Engineer: The target is the ribonuclease P protein component from Geothermobacter hydrogeniphilus.

Target sequence: MTESLVGRRGQTFPAAHRLKNRQDFLQCKKMGRKVHTSHFLIFIEQHQRPGPSRLGLTVSRKVGNAVVRNRVKRLVREFFRTRYHQLAANCSYSVIAKRNAGEIEFEDLCCQLQVILKQ

Starting nanobody, numbered sequentially along the chain: QVQLVESGGGLVQAGGSLRLSCAVSGRTSIVAFVGWFRQAPGKEREFVAGIKVYEGTTYVADSAKGRFTISRDNAKNSVYLQMDSLKPEDTALYYCAAAIYFNYEGYRDPDEYNYWGQGTQVTVSS

A model of the two together, with the target as the first chain:
């Protein structure tokens, strides 16, 4: 199950900064380089054309029940609420939670997702 | 935040076996990949074998393929390098290293690793 990163409480992500549909996610997966952290799989696609950074989040049913999945989504959205401007322009990022992500602590999440900030 | 301690090195005859251990402690939950590197006198550190901590997928350098096996014991937060059919050319200081990130292009590069052990000497005599 794939969901766009839509932060209800963190209305810090304008629509132009979101991966919006299935085709955007599939392209990022196909064309992007892959980075693993302990709890996430991250695809990073660099585009030739200028454009804003775009971010998508996938937390599937393999991660846990709805309560568990919603917790992971909230933590990832909180990380990006104040940091999305540090994502590189002309790149798409697809962040996929691994099966073991359901019990992640926020501090460990921050350490791992920090890899896609900078530059 | 992550400490690594290698053990199991020593002197062994050519054709023999050794098992190296890497005990990982501290903030182990952020470790995505553990790799073994070796450095012979006058040479640069080179990748030997590595393992994705969660998935268990292993990677072995061509020079070690078929002879070395890497594994992990999740309960002990330890990674093992089983070295069989040892040759004098395997003589080196062996390092365990941990990375927060794994990618297919960079896992052989020592600069991609965040934490390093002190190393354990392996000496293979003729």
């Amino acid at each position: 199950m794939t969901e766009s990163l839509v932060g209800r409480r963190g209305q810090t992500f304008p629509a132009a900064h979101r991966l919006k549909n299935r085709q955007d996610f599939l392209q990022c997966k196909k064309m992007g380089r892959k980075v693993h952290t302990s709890h996430f799989l991250i695809f990073i696609e660099q585009h030739q054309r200028p454009g804003p950074s775009r971010l998508g989040l996938t937390v599937s049913r393999k991660v846990g029940n709805a309560v568990v999945r919603n917790r992971v989504k909230r933590l990832v959205r909180e990380f990006f609420r104040t940091r999305y401007h540090q994502l590189a322009a002309n790149c798409s990022y697809s962040v996929i939670a691994k099966r073991n992500a359901g019990e992640i602590e926020f501090e460990d999440l921050c350490c791992q997702l920090q890899v896609i900030l900078k530059q | 935040q992550v400490q690594l301690v290698e053990s199991g090195g020593g002197l062994v005859q050519a054709g023999g076996s050794l098992r190296l251990s890497c005990a990982v402690s501290g903030r182990t939950s952020i470790v995505a990949f553990v790799g073994w590197f070796r450095q012979a006198p006058g040479k640069e550190r080179e990748f030997v074998a590595g393992i994705k901590v969660y998935e268990g997928t292993t990677y072995v350098a061509d020079s070690a393929k078929g002879r070395f096996t890497i594994s992990r014991d999740n309960a002990k937060n330890s990674v093992y390098l089983q070295m069989d059919s040892l040759k004098p050319e395997d003589t080196a200081l062996y390092y365990c290293a941990a990375a927060i990130y794994f990618n297919y292009e960079g896992y052989r590069d020592p600069d991609e690793y965040n934490y390093w052990g002190q190393g354990t000497q392996v000496t293979v005599s003729s």

Analyst: Every structure and binding outcome here comes from computation rather than experimental measurement.

Engineer: The first candidate carries E55D in CDR2. How does it fare?

Analyst: It comes out far behind the starting design in the prediction. The binder's Glu55 packs against the target's Lys98 and forms a salt bridge with it, whereas Asp55 holds no stable contact with the target. Aspartate keeps the negative charge but is one carbon shorter, so reach probably matters here.

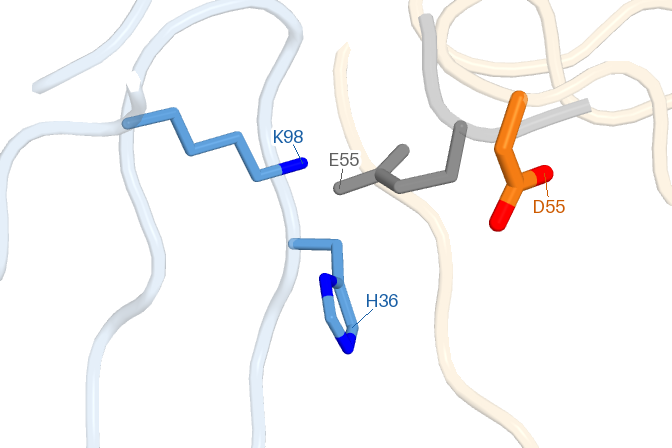
E55D beside the target's His36 and Lys98, with the old side chain in gray, the new one in orange and target residues in blue. Only one of the repeated predictions is pictured each time, with dashes for its possible hydrogen bonds; only those that persist from model to model count as bonds in the text.

Engineer: What about R27L, in CDR1?

Analyst: This candidate comes out well behind in the prediction. Arg27 forms a salt bridge with the target's Asp108, lies against Glu107 and hydrogen bonds to its backbone. With leucine, the binder cannot be placed reliably. A hydrocarbon side chain offers neither charge nor hydrogen bond donors to this acidic stretch of helix, which is the likely problem.

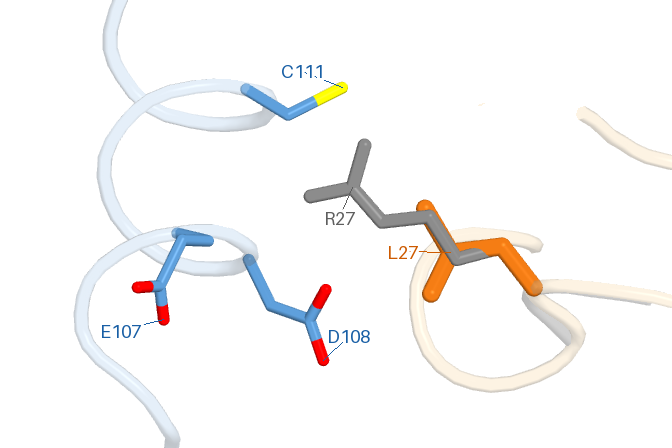
R27L overlaid on the earlier design's pose, with the target's Glu107, Asp108 and Cys111.

Engineer: How does Y54Q do, in CDR2?

Analyst: It comes out plainly behind in the prediction. Tyr54 rests against Asn100 in a target loop, while Gln54 only grazes that residue and Ser38. The broad aromatic ring seems to supply a packing surface that a slender, flexible side chain cannot match.

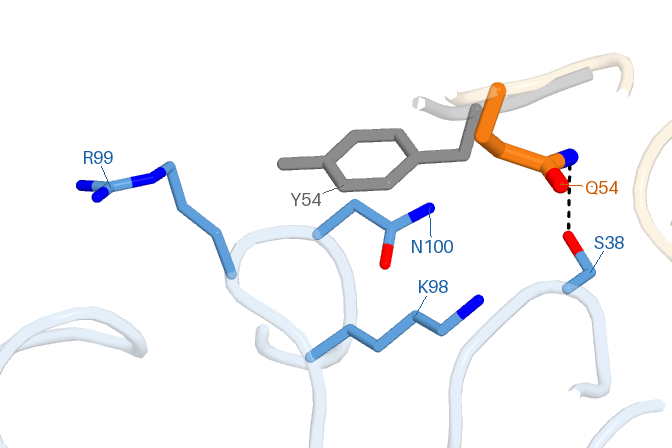
Y54Q near the target's Ser38, Lys98, Arg99 and Asn100.

Engineer: And if position 55 takes an aromatic residue, with E55F?

Analyst: The prediction has it coming out far behind, with no dependable binding arrangement. Phenylalanine has plenty of surface for packing, but it cannot reproduce the salt bridge from Glu55 to the target's Lys98. That suggests bulk is no substitute for a well-placed charge.

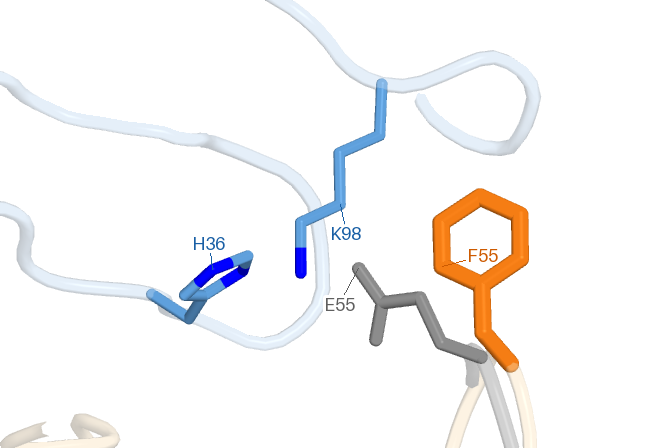
E55F superimposed on the earlier design's pose, beside the target's His36 and Lys98.

Engineer: What happens with I30E in CDR1?

Analyst: It comes out behind by a wide margin in the prediction. Ile30 sits against Asp108 and Cys111 on the target's helix, and with glutamate the binder's placement becomes uncertain. The replacement removes a hydrophobic surface and would bring a negative charge close to Asp108. Either effect could be responsible.

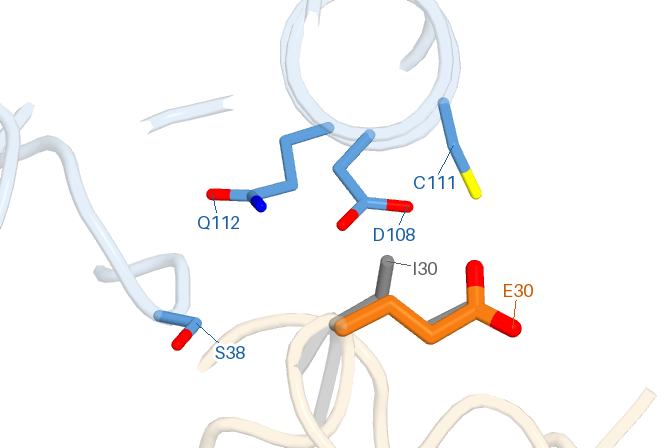
I30E laid over the earlier design's pose, with the target's Ser38, Asp108, Cys111 and Gln112.

Engineer: In the same loop, what does A32W do?

Analyst: In the prediction it comes out a long way behind. The methyl group of Ala32 fits against the target's Thr37, but the tryptophan candidate yields no trustworthy complex. A spot where alanine already reaches the target probably has too little room for a double ring.

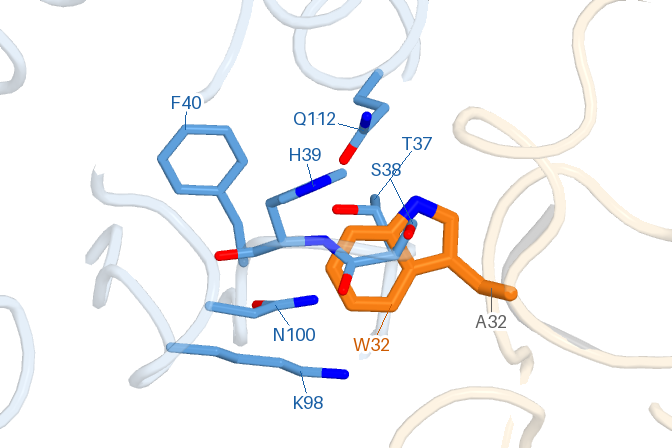
A32W on the earlier design's pose, among target residues including Thr37, Ser38, His39 and Phe40.

Engineer: Where does Y54T stand?

Analyst: It comes out far behind in the prediction. Thr54 gives up the tyrosine's packing on the target's Asn100 and instead hydrogen bonds to the backbone of Ser38. The binder's Glu55 also gains a hydrogen bond to the target's His36. These new bonds evidently fail to compensate, and as with glutamine, the missing ring is a plausible cause.

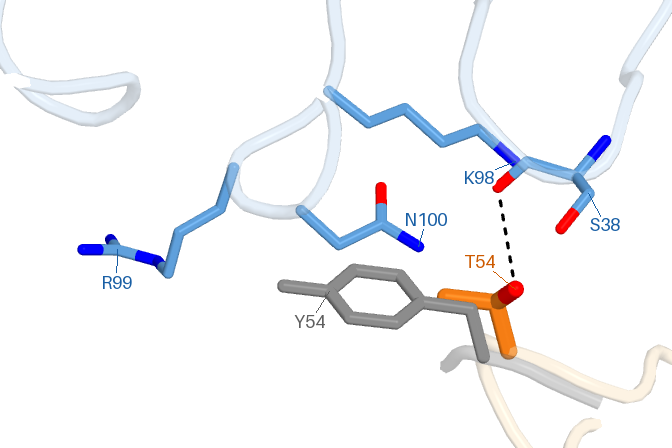
Y54T with the target's Ser38, Lys98, Arg99 and Asn100.

Engineer: How about R27Y?

Analyst: That one comes out well behind in the prediction, and its position on the target is unresolved. Tyrosine can donate a hydrogen bond, but like leucine it is uncharged and cannot replace the salt bridge to the target's Asp108. Both results suggest that arginine's positive charge matters beside Glu107 and Asp108.

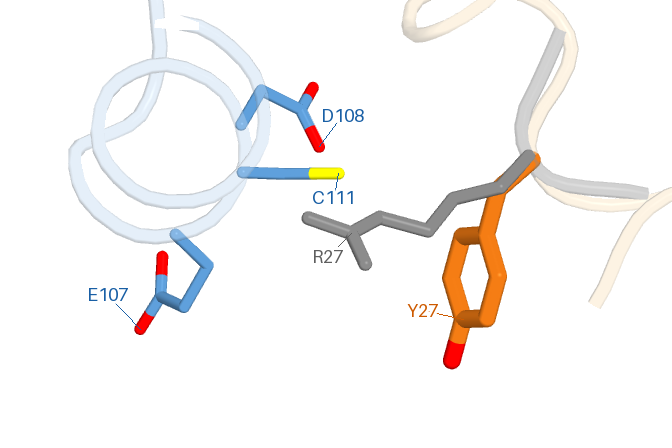
R27Y overlaid on the earlier design's pose, near the target's Glu107, Asp108 and Cys111.

Engineer: What does reversing a charge with E55K give?

Analyst: It gives a candidate that comes out far behind in the prediction and has no reliable docked structure. Lysine is long enough, but it would present a positive charge to the target's Lys98, presumably turning the attraction that glutamate provides into repulsion.

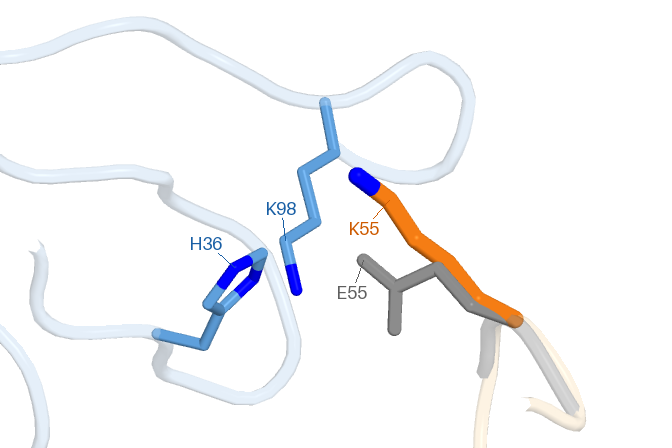
E55K superimposed on the earlier design's pose, with the target's His36 and Lys98.

Engineer: And E55Y?

Analyst: Again the candidate comes out far behind in the prediction, without a credible placement. Tyrosine's hydroxyl is polar, but it cannot form a salt bridge with the target's Lys98. Taken together, the replacements here suggest a need for both negative charge and sufficient length, which only glutamate combines. The starting nanobody remains the best design so far.

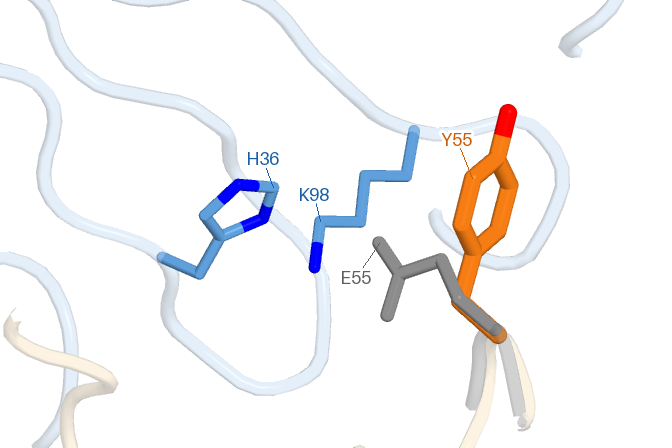
E55Y laid over the earlier design's pose, beside the target's His36 and Lys98.

Engineer: Moving to CDR3, what is the result of N103S?

Analyst: It comes out clearly ahead in the prediction and becomes the best design so far. Asn103 only brushes Lys34 and Val35 on a target strand, and the same is true of Ser103, so the contacts do not explain the gain. A smaller side chain might help the loop settle, but that is conjecture.

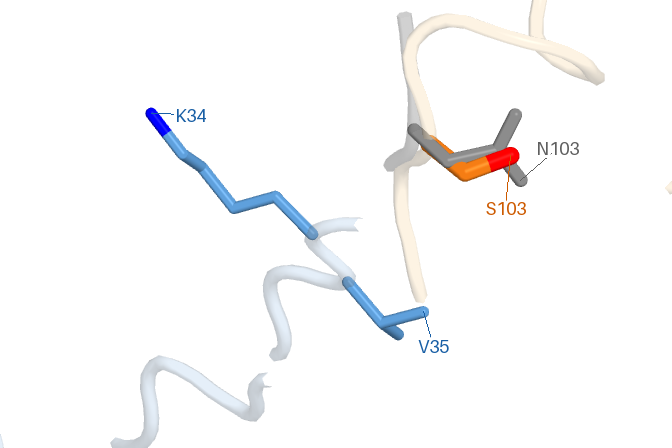
N103S near the target's Lys34 and Val35.

Engineer: With Ser103 carried forward, what does I100G do in that loop?

Analyst: It comes out far behind the best design so far in the prediction. The binder's Ile100 leans on Gln112 in the target's helix, and the glycine candidate has no well-defined place on the target. Glycine removes the side chain and makes the backbone more flexible, so lost packing and a looser CDR3 may both contribute.

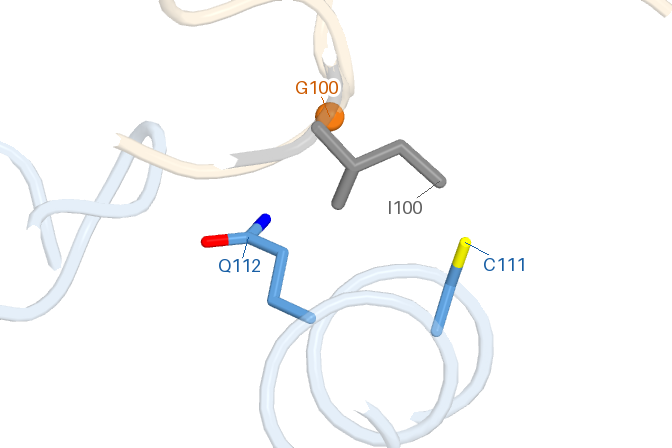
I100G on the earlier design's pose, with the target's Cys111 and Gln112.

Engineer: What about K52L in CDR2, also on the Ser103 design?

Analyst: This one comes out plainly ahead in the prediction, so the best design so far now has both Leu52 and Ser103. Lys52 hydrogen bonds to the target's His36 and packs against it. Leu52 keeps only the packing, and elsewhere the binder's Ile100 gains contact with the target's Cys111. The hydrogen bond appears dispensable. Leucine may suit the histidine ring because it covers it without confining a charged group at the interface.

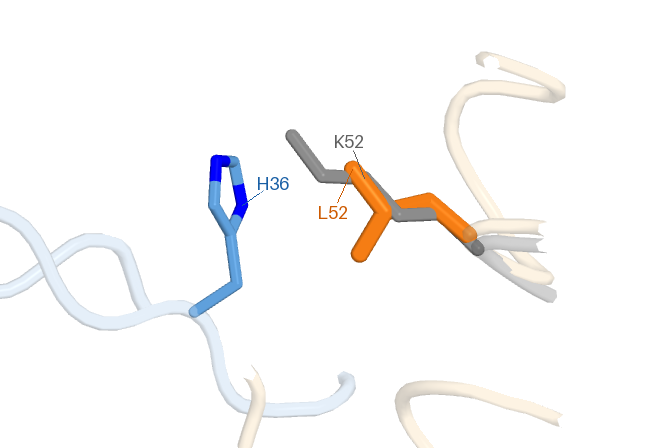
K52L beside the target's His36.

Engineer: How does V31R in CDR1 compare with that design?

Analyst: It comes out a long way behind in the prediction. Both Val31 and Arg31 make only glancing contact with the target's Ser38, so the local contacts say little. However, the binder's Ile100 loses its packing on the target's Cys111. The long, charged arginine may disturb how the binding loops sit, an indirect effect that remains uncertain.

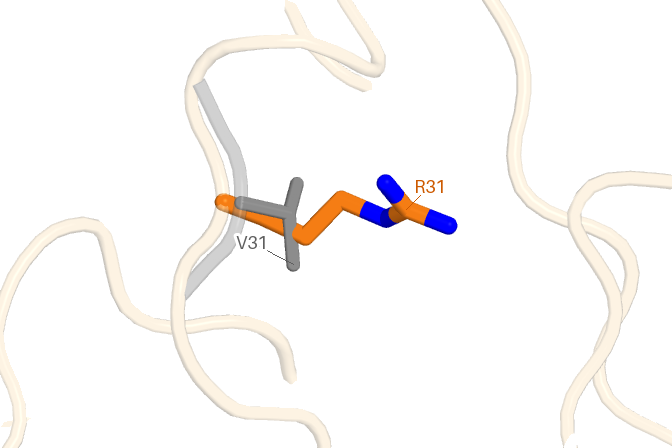
V31R in close-up, with no target residue near enough to be drawn.

Engineer: And Y104E, in CDR3?

Analyst: It comes out about level in the prediction, so Tyr104 stays. In the best design so far, that tyrosine lies against the target's Lys34 and hydrogen bonds to it, whereas Glu104 hardly reaches it. No salt bridge appears, although a loose attraction between the opposite charges might offset the lost contacts.

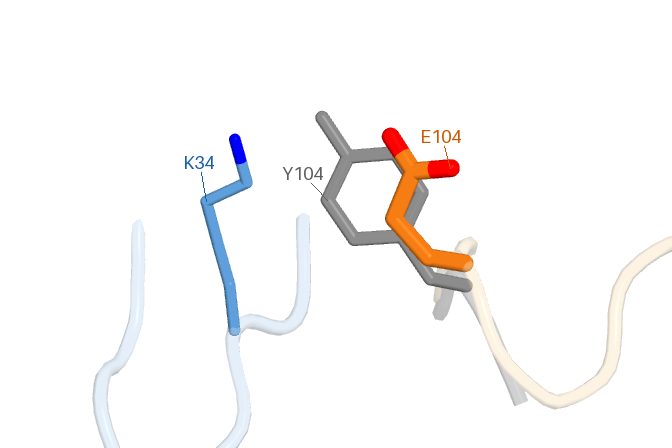
Y104E next to the target's Lys34.

Engineer: Which design is best overall?

Analyst: The one carrying N103S and K52L. It comes out far ahead of the starting nanobody in the prediction, and its interface is modelled with confidence.

Final sequence: QVQLVESGGGLVQAGGSLRLSCAVSGRTSIVAFVGWFRQAPGKEREFVAGILVYEGTTYVADSAKGRFTISRDNAKNSVYLQMDSLKPEDTALYYCAAAIYFSYEGYRDPDEYNYWGQGTQVTVSS

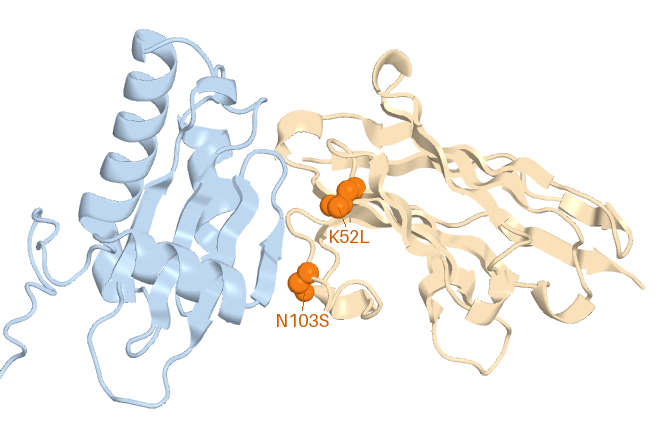
The whole final complex, with the target in pale blue, the binder in pale orange and the side chains that differ from the start as orange spheres.

Engineer: What does this target want from a binder?

Analyst: The predictions favor two matched charges: the binder's Arg27 facing the target's Glu107 and Asp108, and its Glu55 reaching the target's Lys98. Along the target's helix they favor hydrophobic side chains, with Ile30 against Asp108 and Cys111, and Ile100 against Cys111 and Gln112. They also favor a small residue at binder position 32 beside the target's Thr37, an aromatic ring at 54 against Lys98 and Asn100, and leucine over lysine at 52 against His36.

The binder's Ser29 hydrogen bonds to the target's Ser38 and Asp108, Tyr101 rests on Thr37 and Val115, and Phe102 pairs its backbone with that of His36, though no candidate tests these three. Serine is preferred to asparagine at binder position 103 for unclear reasons, and 104 tolerates tyrosine or glutamate.

For predicted binding, the things to avoid are removing the charge at binder position 27, shortening, neutralizing or reversing it at 55, and trading the ring at 54 for a smaller polar group. An acid at 30, arginine at 31, great bulk at 32 and glycine at 100 are also disfavored.